Lab notes: a nanobody against a DUF86 domain-containing protein

The site posed a mixed chemical problem. It lay mostly on helices, where greasy side chains sat among many acidic ones and a few basic ones. A binder there had to cover the apolar patches without stranding the charges beside them. The target was the DUF86 domain-containing protein from Methanosarcina acetivorans, possibly one domain of it, and the binder was a nanobody. Every structure in these notes, and every gain, loss or lack of change, was a computational estimate, not a measurement.

Target sequence: MRQEVIDKLELLEGYIAVLKDLQQYSFEEIEQNYVLRGAVERYLQISLECMLDIGEIIISMEKIKRPQSYKEIFRTLGENGILPETFARKIEPAVGFRNILVHMYAKVEVDKLYEKLQNGIEDMEDFIEYVARFLAERED

Starting nanobody sequence: EVQLVESGGGLVQAGESLRLSCAASGSTARAYFMGWYRQPPGKQREGVAAIFRSGLAIYAESVKGRFAISKANAKNTVYLQMNSLRPEDTAVYYCKVFIGFQTYWGQGTQVTVSS

Backbone model:
Amino acid sequence: MRQEVIDKLELLEGYIAVLKDLQQYSFEEIEQNYVLRGAVERYLQISLECMLDIGEIIISMEKIKRPQSYKEIFRTLGENGILPETFARKIEPAVGFRNILVHMYAKVEVDKLYEKLQNGIEDMEDFIEYVARFLAERED
Amino acid sequence: EVQLVESGGGLVQAGESLRLSCAASGSTARAYFMGWYRQPPGKQREGVAAIFRSGLAIYAESVKGRFAISKANAKNTVYLQMNSLRPEDTAVYYCKVFIGFQTYWGQGTQVTVSS
């Protein structure tokens, strides 16, 4: 499980690098180019899913009671000291956005997509750092 | 096309040190993730140390406090300082580099620690 978390952190680093390259495009370019928009949607979606997968693996690895839904994963990590609680609360709404990307793709507003692209990636980088620090400090 | 050049392996006695290096060439992109893995005789390849883009390092429990991973971002080079070597550290050591959404493995370098 520790190596599985490391492998997913590696993958998330790669997804973030793609998202950073996509940040160079303007709102208008993303709005007007459905291929570019699709790339932004997909990489945001799989990055968020990767973060949730990491959270589930850690919850299992640490023998924490499994939450009933994806909505609770980040909060559970915060309550158990894997993430700072203030950070966990900050990123919790991203689960709702991921659900829209997965289930309601026709309702994704381009301005919200652009906002997440421009402002959400730093949180993903912080997530990696907190999880990596947890792993580095964990004795097993 | 990314190419990895590993160096620094060899035969040493227990308690001695070695320093491995691995340079990635053929890409202007900075590596997202770099690490060291090893394959002991008759065993599966296992993770030894990894260094994240931020510079934060993680280690396998068996090498913690003895090994140190570091990197030189300008050269896409990763290092593994191996101190207080033990016979159980004997393995083929591989560097792993993740660049351009692709994983690259080094050719492997033999480390042999005699008692």

Numbering runs sequentially along each chain, so the nanobody numbers follow no antibody scheme. In the starting model, the binder's Phe52, Leu56 and Ile58 in CDR2 covered apolar parts of the target, including Leu9, Ala132 and Ala136. Tyr32 and Phe33 in CDR1 lay near Ile6, Glu10 and Gly14. In CDR3, Lys96 formed a salt bridge with the target's Glu10, while Phe98 and Phe101 rested nearby. This design was the first parent.

1. The first mutant had proline in place of Ile58, in CDR2. The isoleucine had been lying against the target's Ile6 and Ala136. The binder with Pro58 was predicted to be a far weaker hit than the parent, which was kept. No reliable placement emerged for the new residue, so its contacts could not be read. Proline restricts the backbone and offers less apolar surface than isoleucine, and either could have contributed.

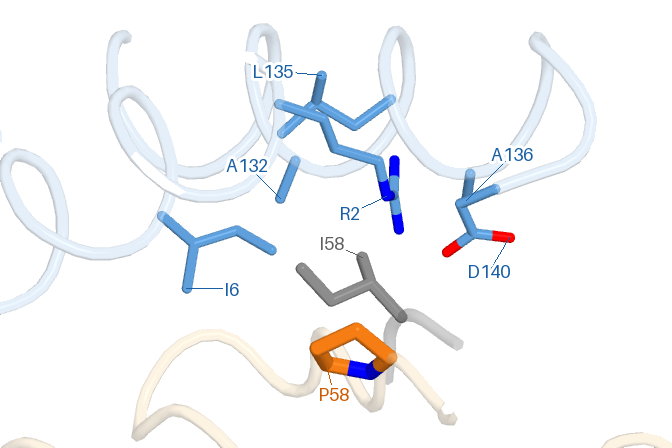
Proline in place of the binder's Ile58 (old side chain gray, new one orange), with target residues including Ile6, Leu135 and Ala136 in blue. The close-ups each come from a single predicted structure, whose polar contacts are dashed; only those that persist from model to model count as bonds in the text.

2. This mutant had two changes: histidine in place of Tyr32, in CDR1, and leucine in place of Phe98, in CDR3. Tyr32 had touched the target's Gly14 and Ala17, and Phe98 had rested on Glu10. Predicted binding change for the pair: a large decrease, so the parent stayed. Neither new side chain could be placed with confidence. Both changes removed a six-membered aromatic ring, a plausible cost, but the pair did not show which one mattered.

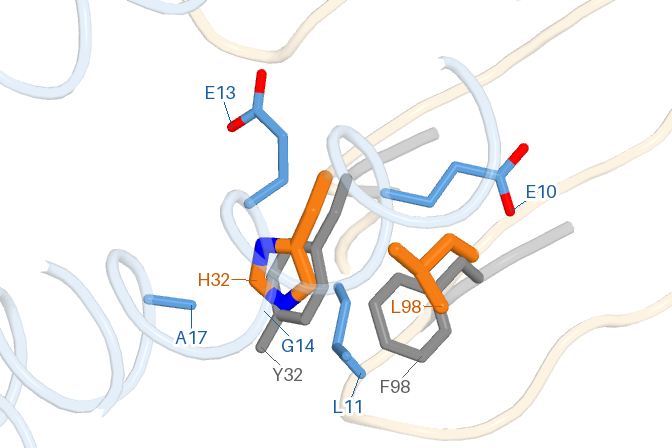
Histidine in place of Tyr32 and leucine in place of Phe98, near the target's Glu10, Glu13, Gly14 and Ala17.

3. Here the change was histidine in place of Phe52, in CDR2. The phenylalanine had packed against the target's Leu9 and Ala132. Mutant: histidine in place of Phe52; predicted classification: affinity-enhancing. It became the new parent. His52 formed a hydrogen bond with the target's Glu13, and the whole pose shifted. Phe33 now reached Leu9, and Ile58 reached Met1. A polar ring probably suited the acidic neighbor better, though the shift clouds any single explanation.

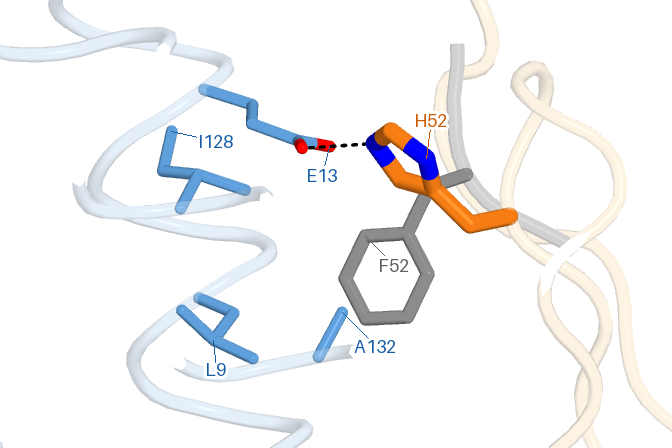
Histidine in place of Phe52, near the target's Leu9, Glu13, Ile128 and Ala132.

4. Two changes were made to the His52 parent: valine in place of Ile58 and histidine in place of Phe98. Ile58 now touched the target's Met1, Ile6, Leu135 and Ala136, while Phe98 touched Glu10 and Leu11. With both changes, the binder was predicted to hold the target less firmly, and the parent was retained. Val58 kept only Leu135 and Ala136, His98 kept only Glu10, and the bond between His52 and Glu13 disappeared. Tyr32 gained contacts with Glu125 and Ile128. Lost apolar coverage was the likely reason, with the two changes unseparated.

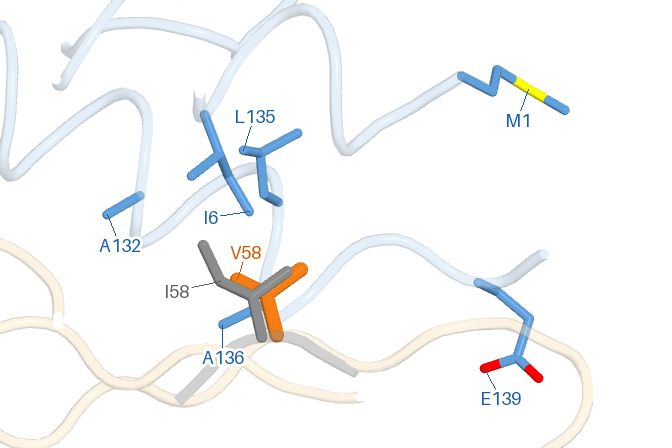
Valine in place of Ile58, near the target's Met1, Ile6, Leu135 and Ala136.

5. The next mutant had isoleucine in place of Leu56, in CDR2. The leucine had lain against the target's Ala132 and Arg133. The binder with Ile56 was predicted to be a stronger hit than the parent, and it replaced that parent. Ile56 kept both contacts and added Glu129, while His52 came to rest on Ile128. The two side chains are equally greasy and contain the same atoms, so the benefit probably came from shape and fit.

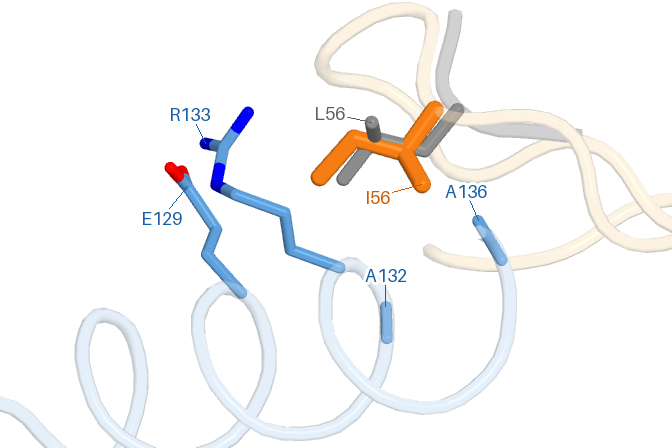
Isoleucine in place of Leu56, near the target's Glu129, Ala132, Arg133 and Ala136.

6. This mutant had tyrosine in place of Phe33 and tyrosine in place of Phe98. In the parent, Phe33 touched the target's Leu9, Glu10 and Glu13, and Phe98 touched Glu10 and Leu11. Predicted binding change for the two tyrosines: a large decrease, leaving the parent in place. Neither tyrosine could be positioned reliably. Each change added a polar hydroxyl to a ring that had rested partly on a leucine, which may have been unfavorable, but the contacts cannot confirm it or separate the two.

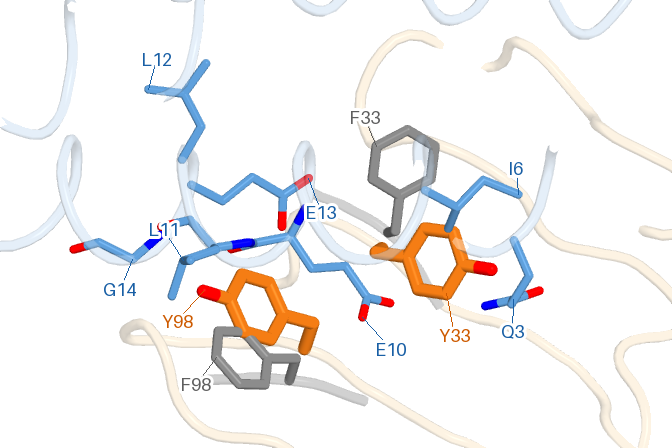
Tyrosine in place of Phe33 and of Phe98, with the variant laid onto the earlier design's pose, near the target's Ile6, Glu10, Leu11 and Glu13.

7. Phe33 was changed again, this time alone, with tryptophan in place of Phe33. The old ring still touched the target's Leu9, Glu10 and Glu13. Mutant: tryptophan in place of Phe33; predicted classification: affinity-neutral. The parent was not replaced. Trp33 kept Leu9 and Glu10 but exchanged Glu13 for Ala132. The larger aromatic side chain probably preserved the apolar coverage, with one contact gained for one lost.

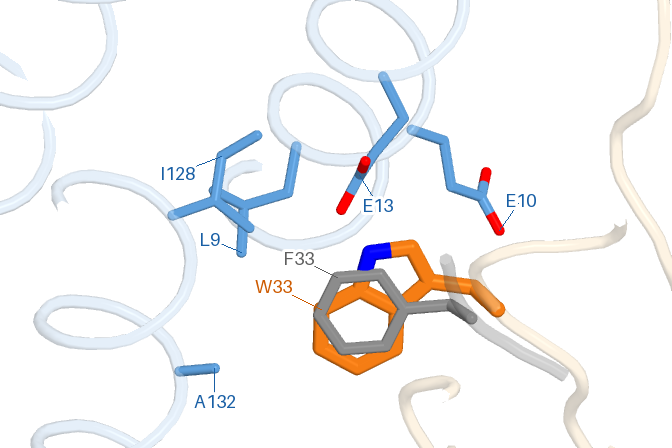
Tryptophan in place of Phe33, near the target's Leu9, Glu10, Glu13 and Ala132.

8. The single change here was threonine in place of Tyr32, in CDR1. The tyrosine had packed on the target's Glu13 and hydrogen-bonded with Lys20 and Glu125. With Thr32, the binder was predicted to hold the target about as firmly as before, and the parent stayed. The threonine packed on Glu13 and formed a hydrogen bond with it, but lost the other two partners. Its small polar side chain apparently did enough at this charged edge to offset the lost ring.

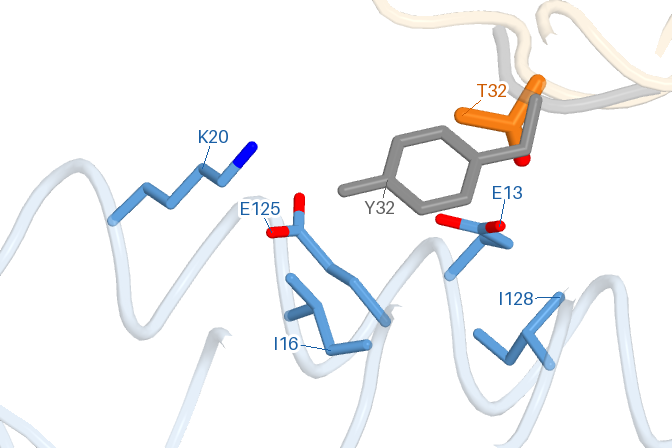
Threonine in place of Tyr32, near the target's Glu13, Lys20, Glu125 and Ile128.

9. Two changes were combined: arginine in place of Tyr32 and leucine in place of Lys96, in CDR3. Tyr32 had the contacts just described, and Lys96 held its salt bridge with the target's Glu10. The binder with both changes was predicted to be a far weaker hit than the parent, which was kept. Neither new residue had a dependable position. Leucine cannot replace the lysine's positive charge opposite Glu10, a likely cost, though Arg32 was altered at the same time.

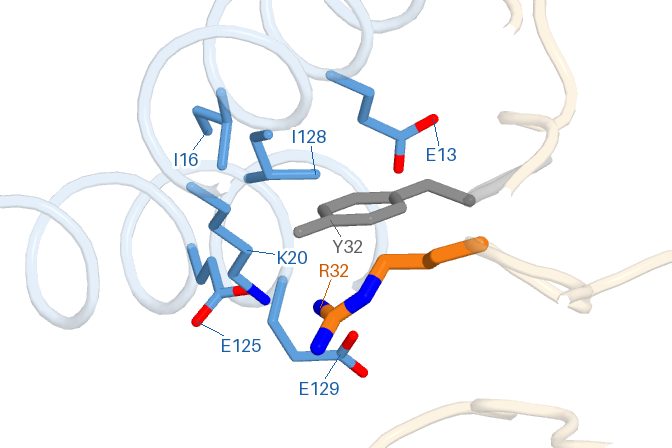
Arginine in place of Tyr32, near the target's Glu13, Lys20, Glu125 and Glu129.

10. Arginine again took the place of Tyr32, now with glycine in place of Ala29. Tyr32 was as before, touching the target's Glu13, Lys20 and Glu125, while Ala29 had no lasting contact. Predicted binding change for the pair: none of note, and the parent remained. Arg32 formed a salt bridge with Glu13 but sat close to the like-charged Lys20, and the binder's Arg30 lost its salt bridge with Asp21. These charge effects may have balanced. The result shifts suspicion for the previous loss toward Lys96, without proving it.

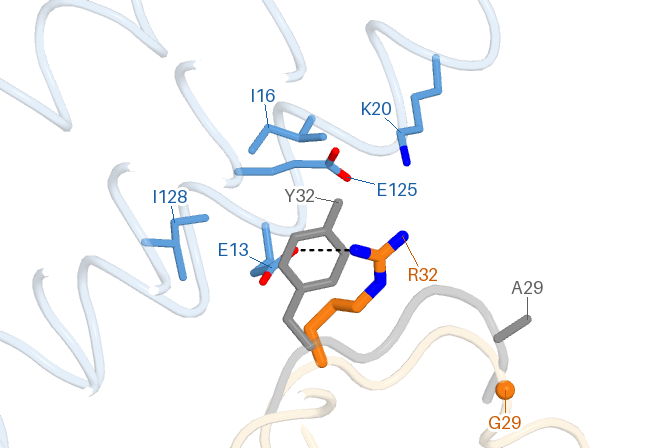
Arginine in place of Tyr32 and glycine in place of Ala29, near the target's Glu13, Lys20 and Glu125.

11. This mutant had tyrosine in place of Ile56. The isoleucine had covered the target's Glu129, Ala132 and Arg133. Mutant: tyrosine in place of Ile56; predicted classification: affinity-neutral. The parent was unchanged. Tyr56 kept all three contacts and added Ala136, while His52 moved its packing from Ile128 to Ala132. The larger ring seems to have preserved the coverage here without a net advantage.

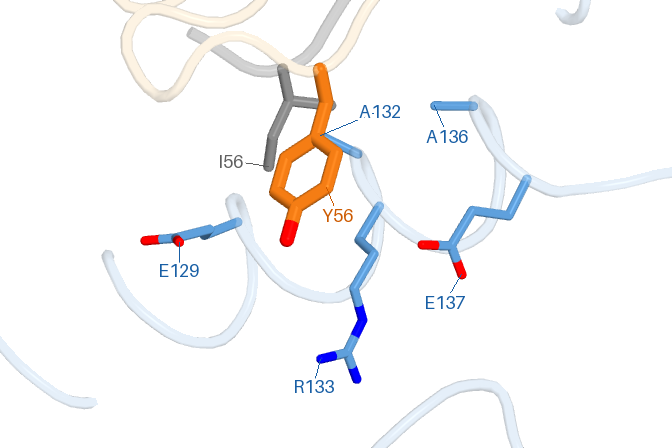
Tyrosine in place of Ile56, near the target's Glu129, Ala132, Arg133 and Ala136.

12. Two changes were made together: lysine in place of Tyr59 and methionine in place of Phe101. Tyr59 had made a hydrogen bond through its own backbone to the target's Arg2, and Phe101 had packed on Gly14, Tyr15 and Val18. With both changes, the binder was predicted to hold the target less firmly, so the parent stayed. Lys59 made its backbone bond to Glu139 instead, and Met101 lost Val18. Lys64 gained contacts with Glu139 and Asp140, but these evidently did not compensate. Loss of the aromatic ring at 101 may have contributed; the pair leaves that open.

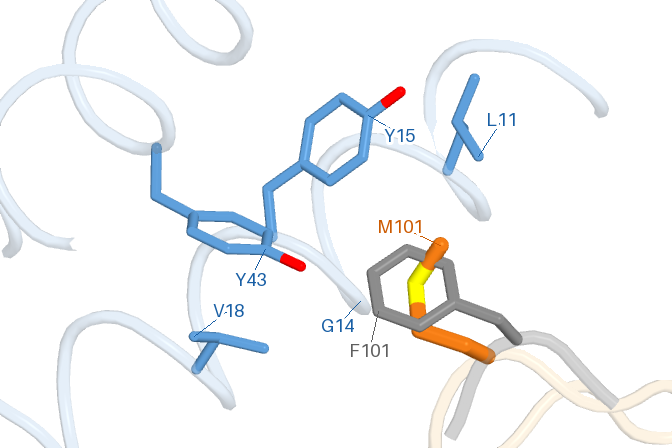
Methionine in place of Phe101, near the target's Leu11, Gly14, Tyr15 and Val18.

13. Position 33 was tested alone once more, with valine in place of Phe33. The phenylalanine had touched the target's Leu9, Glu10 and Glu13. The binder with Val33 was predicted to be a far weaker hit than the parent, which was retained. The valine made no lasting contact, the pose shifted, and Ile56 lost Glu129. Valine is apolar too, but it is much smaller and has no ring, so it probably left this part of the surface uncovered.

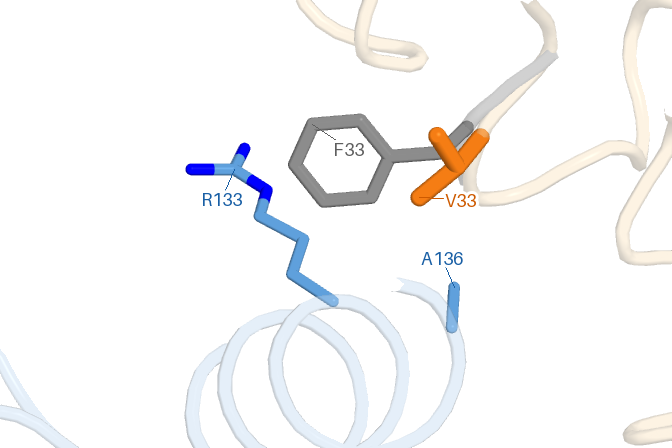
Valine in place of Phe33, with the old binder laid onto the new pose, near the target's Arg133 and Ala136.

14. The change was isoleucine in place of Phe98, by itself. The phenylalanine had packed on the target's Glu10 and Leu11. Predicted binding change for isoleucine in place of Phe98: a decrease, and the parent was kept. Ile98 still touched Glu10 but lost Leu11. Elsewhere, Phe33 exchanged Glu10 for Ile128, and His52 lost Ile128. Isoleucine is greasy but has no flat ring, which probably reduced its coverage here.

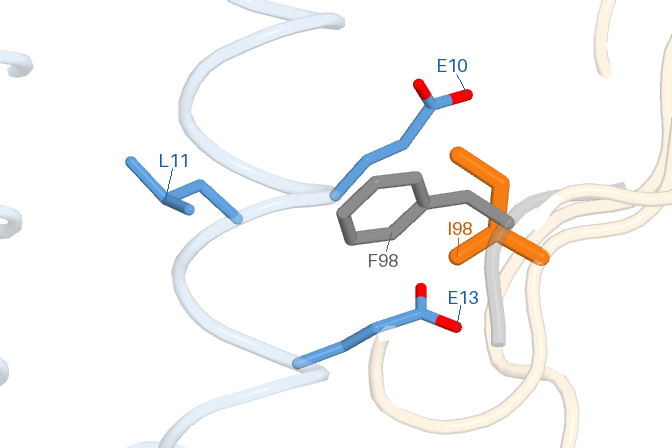
Isoleucine in place of Phe98, near the target's Glu10, Leu11 and Glu13.

15. This mutant had phenylalanine in place of His52 and serine in place of Ile56. In the parent, His52 rested on the target's Ile128 and Glu129, and Ile56 on Glu129, Ala132 and Arg133. Mutant: both changes together; predicted classification: strongly affinity-reducing. The parent stayed. No trustworthy contacts could be assigned to either residue. Serine is small and polar, a poor substitute for isoleucine beside Ala132, but the return of Phe52 may also have contributed.

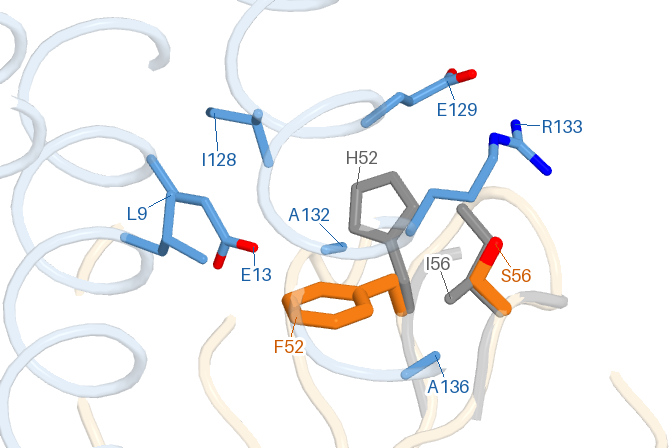
Phenylalanine in place of His52 and serine in place of Ile56, with the variant laid onto the earlier design's pose, near the target's Leu9, Glu13, Glu129 and Ala132.

16. Two changes already seen singly were joined: threonine in place of Tyr32 and tryptophan in place of Phe33. Tyr32 had touched the target's Glu13, Lys20 and Glu125, and Phe33 had touched Leu9, Glu10 and Glu13. With both changes, the binder was predicted to hold the target more firmly, and it became the new parent. Thr32 packed on Glu13, while Trp33 covered Ile6, Leu9, Glu10 and Ala132. Trp33 had not touched Ile6 when changed alone, so broader apolar coverage may explain the gain. The lost contacts of Arg30 with Asp21 and Phe98 with Leu11 do not.

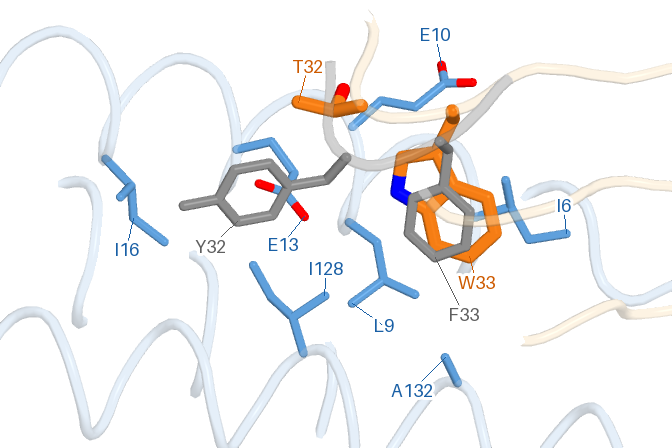
Threonine in place of Tyr32 and tryptophan in place of Phe33, near the target's Ile6, Leu9, Glu10, Glu13 and Ala132.

17. The new parent received asparagine in place of Arg53 and valine in place of Ile56, both in CDR2. Arg53 had formed salt bridges with the target's Glu13 and Glu125, despite lying close to Lys20, and Ile56 had packed on Glu129, Ala132 and Arg133. The binder with both changes was predicted to be a weaker hit than the parent, which was kept. Asn53 made no lasting contact, and Val56 lost Glu129. Losing a positive charge between two acids was a likely cost, though the smaller Val56 may have added to it.

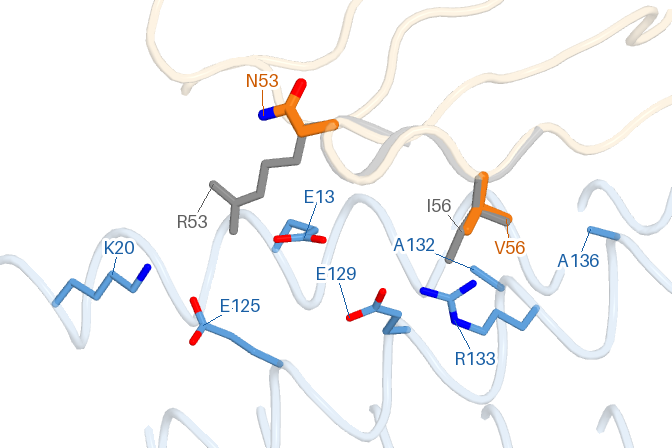
Asparagine in place of Arg53 and valine in place of Ile56, near the target's Glu13, Lys20, Glu125, Glu129 and Ala132.

The overall best was therefore the mutant from paragraph 16. It differed from the start by threonine in place of Tyr32, tryptophan in place of Phe33, histidine in place of Phe52 and isoleucine in place of Leu56. It was predicted to bind far better than the starting design, with a confidently modelled interface.

Final nanobody sequence: EVQLVESGGGLVQAGESLRLSCAASGSTARATWMGWYRQPPGKQREGVAAIHRSGIAIYAESVKGRFAISKANAKNTVYLQMNSLRPEDTAVYYCKVFIGFQTYWGQGTQVTVSS

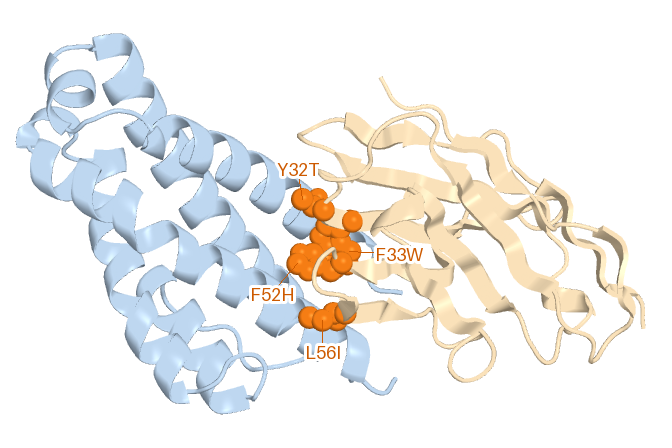
The whole final complex, with the target pale blue, the binder pale orange and the side chains that differ from the start shown as orange spheres.

What this target wants from a binder, according to the predictions, is broad apolar and aromatic coverage with positive charge placed against its acids. Position 33 favors a large aromatic: phenylalanine and tryptophan served, tryptophan was better alongside Thr32, and valine failed badly. Tyrosine there was tried only with a second change, so its own effect is unknown. Position 98 favors phenylalanine. Isoleucine alone was worse, and leucine, histidine and tyrosine all appeared in losing pairs.

In CDR2, histidine at 52 is favored over phenylalanine, perhaps because it can bond with the target's Glu13. Position 56 favors isoleucine over leucine and tolerates tyrosine; serine and valine lost in company. Position 58 favors isoleucine against Ile6, Leu135 and Ala136. Proline there is best avoided, and valine is doubtful. Position 32 is more forgiving: threonine was neutral alone, and arginine was neutral with Gly29.

The positive charges of Lys96, facing Glu10, and Arg53, facing Glu13 and Glu125, look worth keeping, although each was removed only alongside another change. Phe101 also looks worth keeping, with the same doubt. The predictions disfavor shrinking the ring at 33 or trading away the one at 98, and they give reason for caution before removing a positive charge that faces the target's glutamates.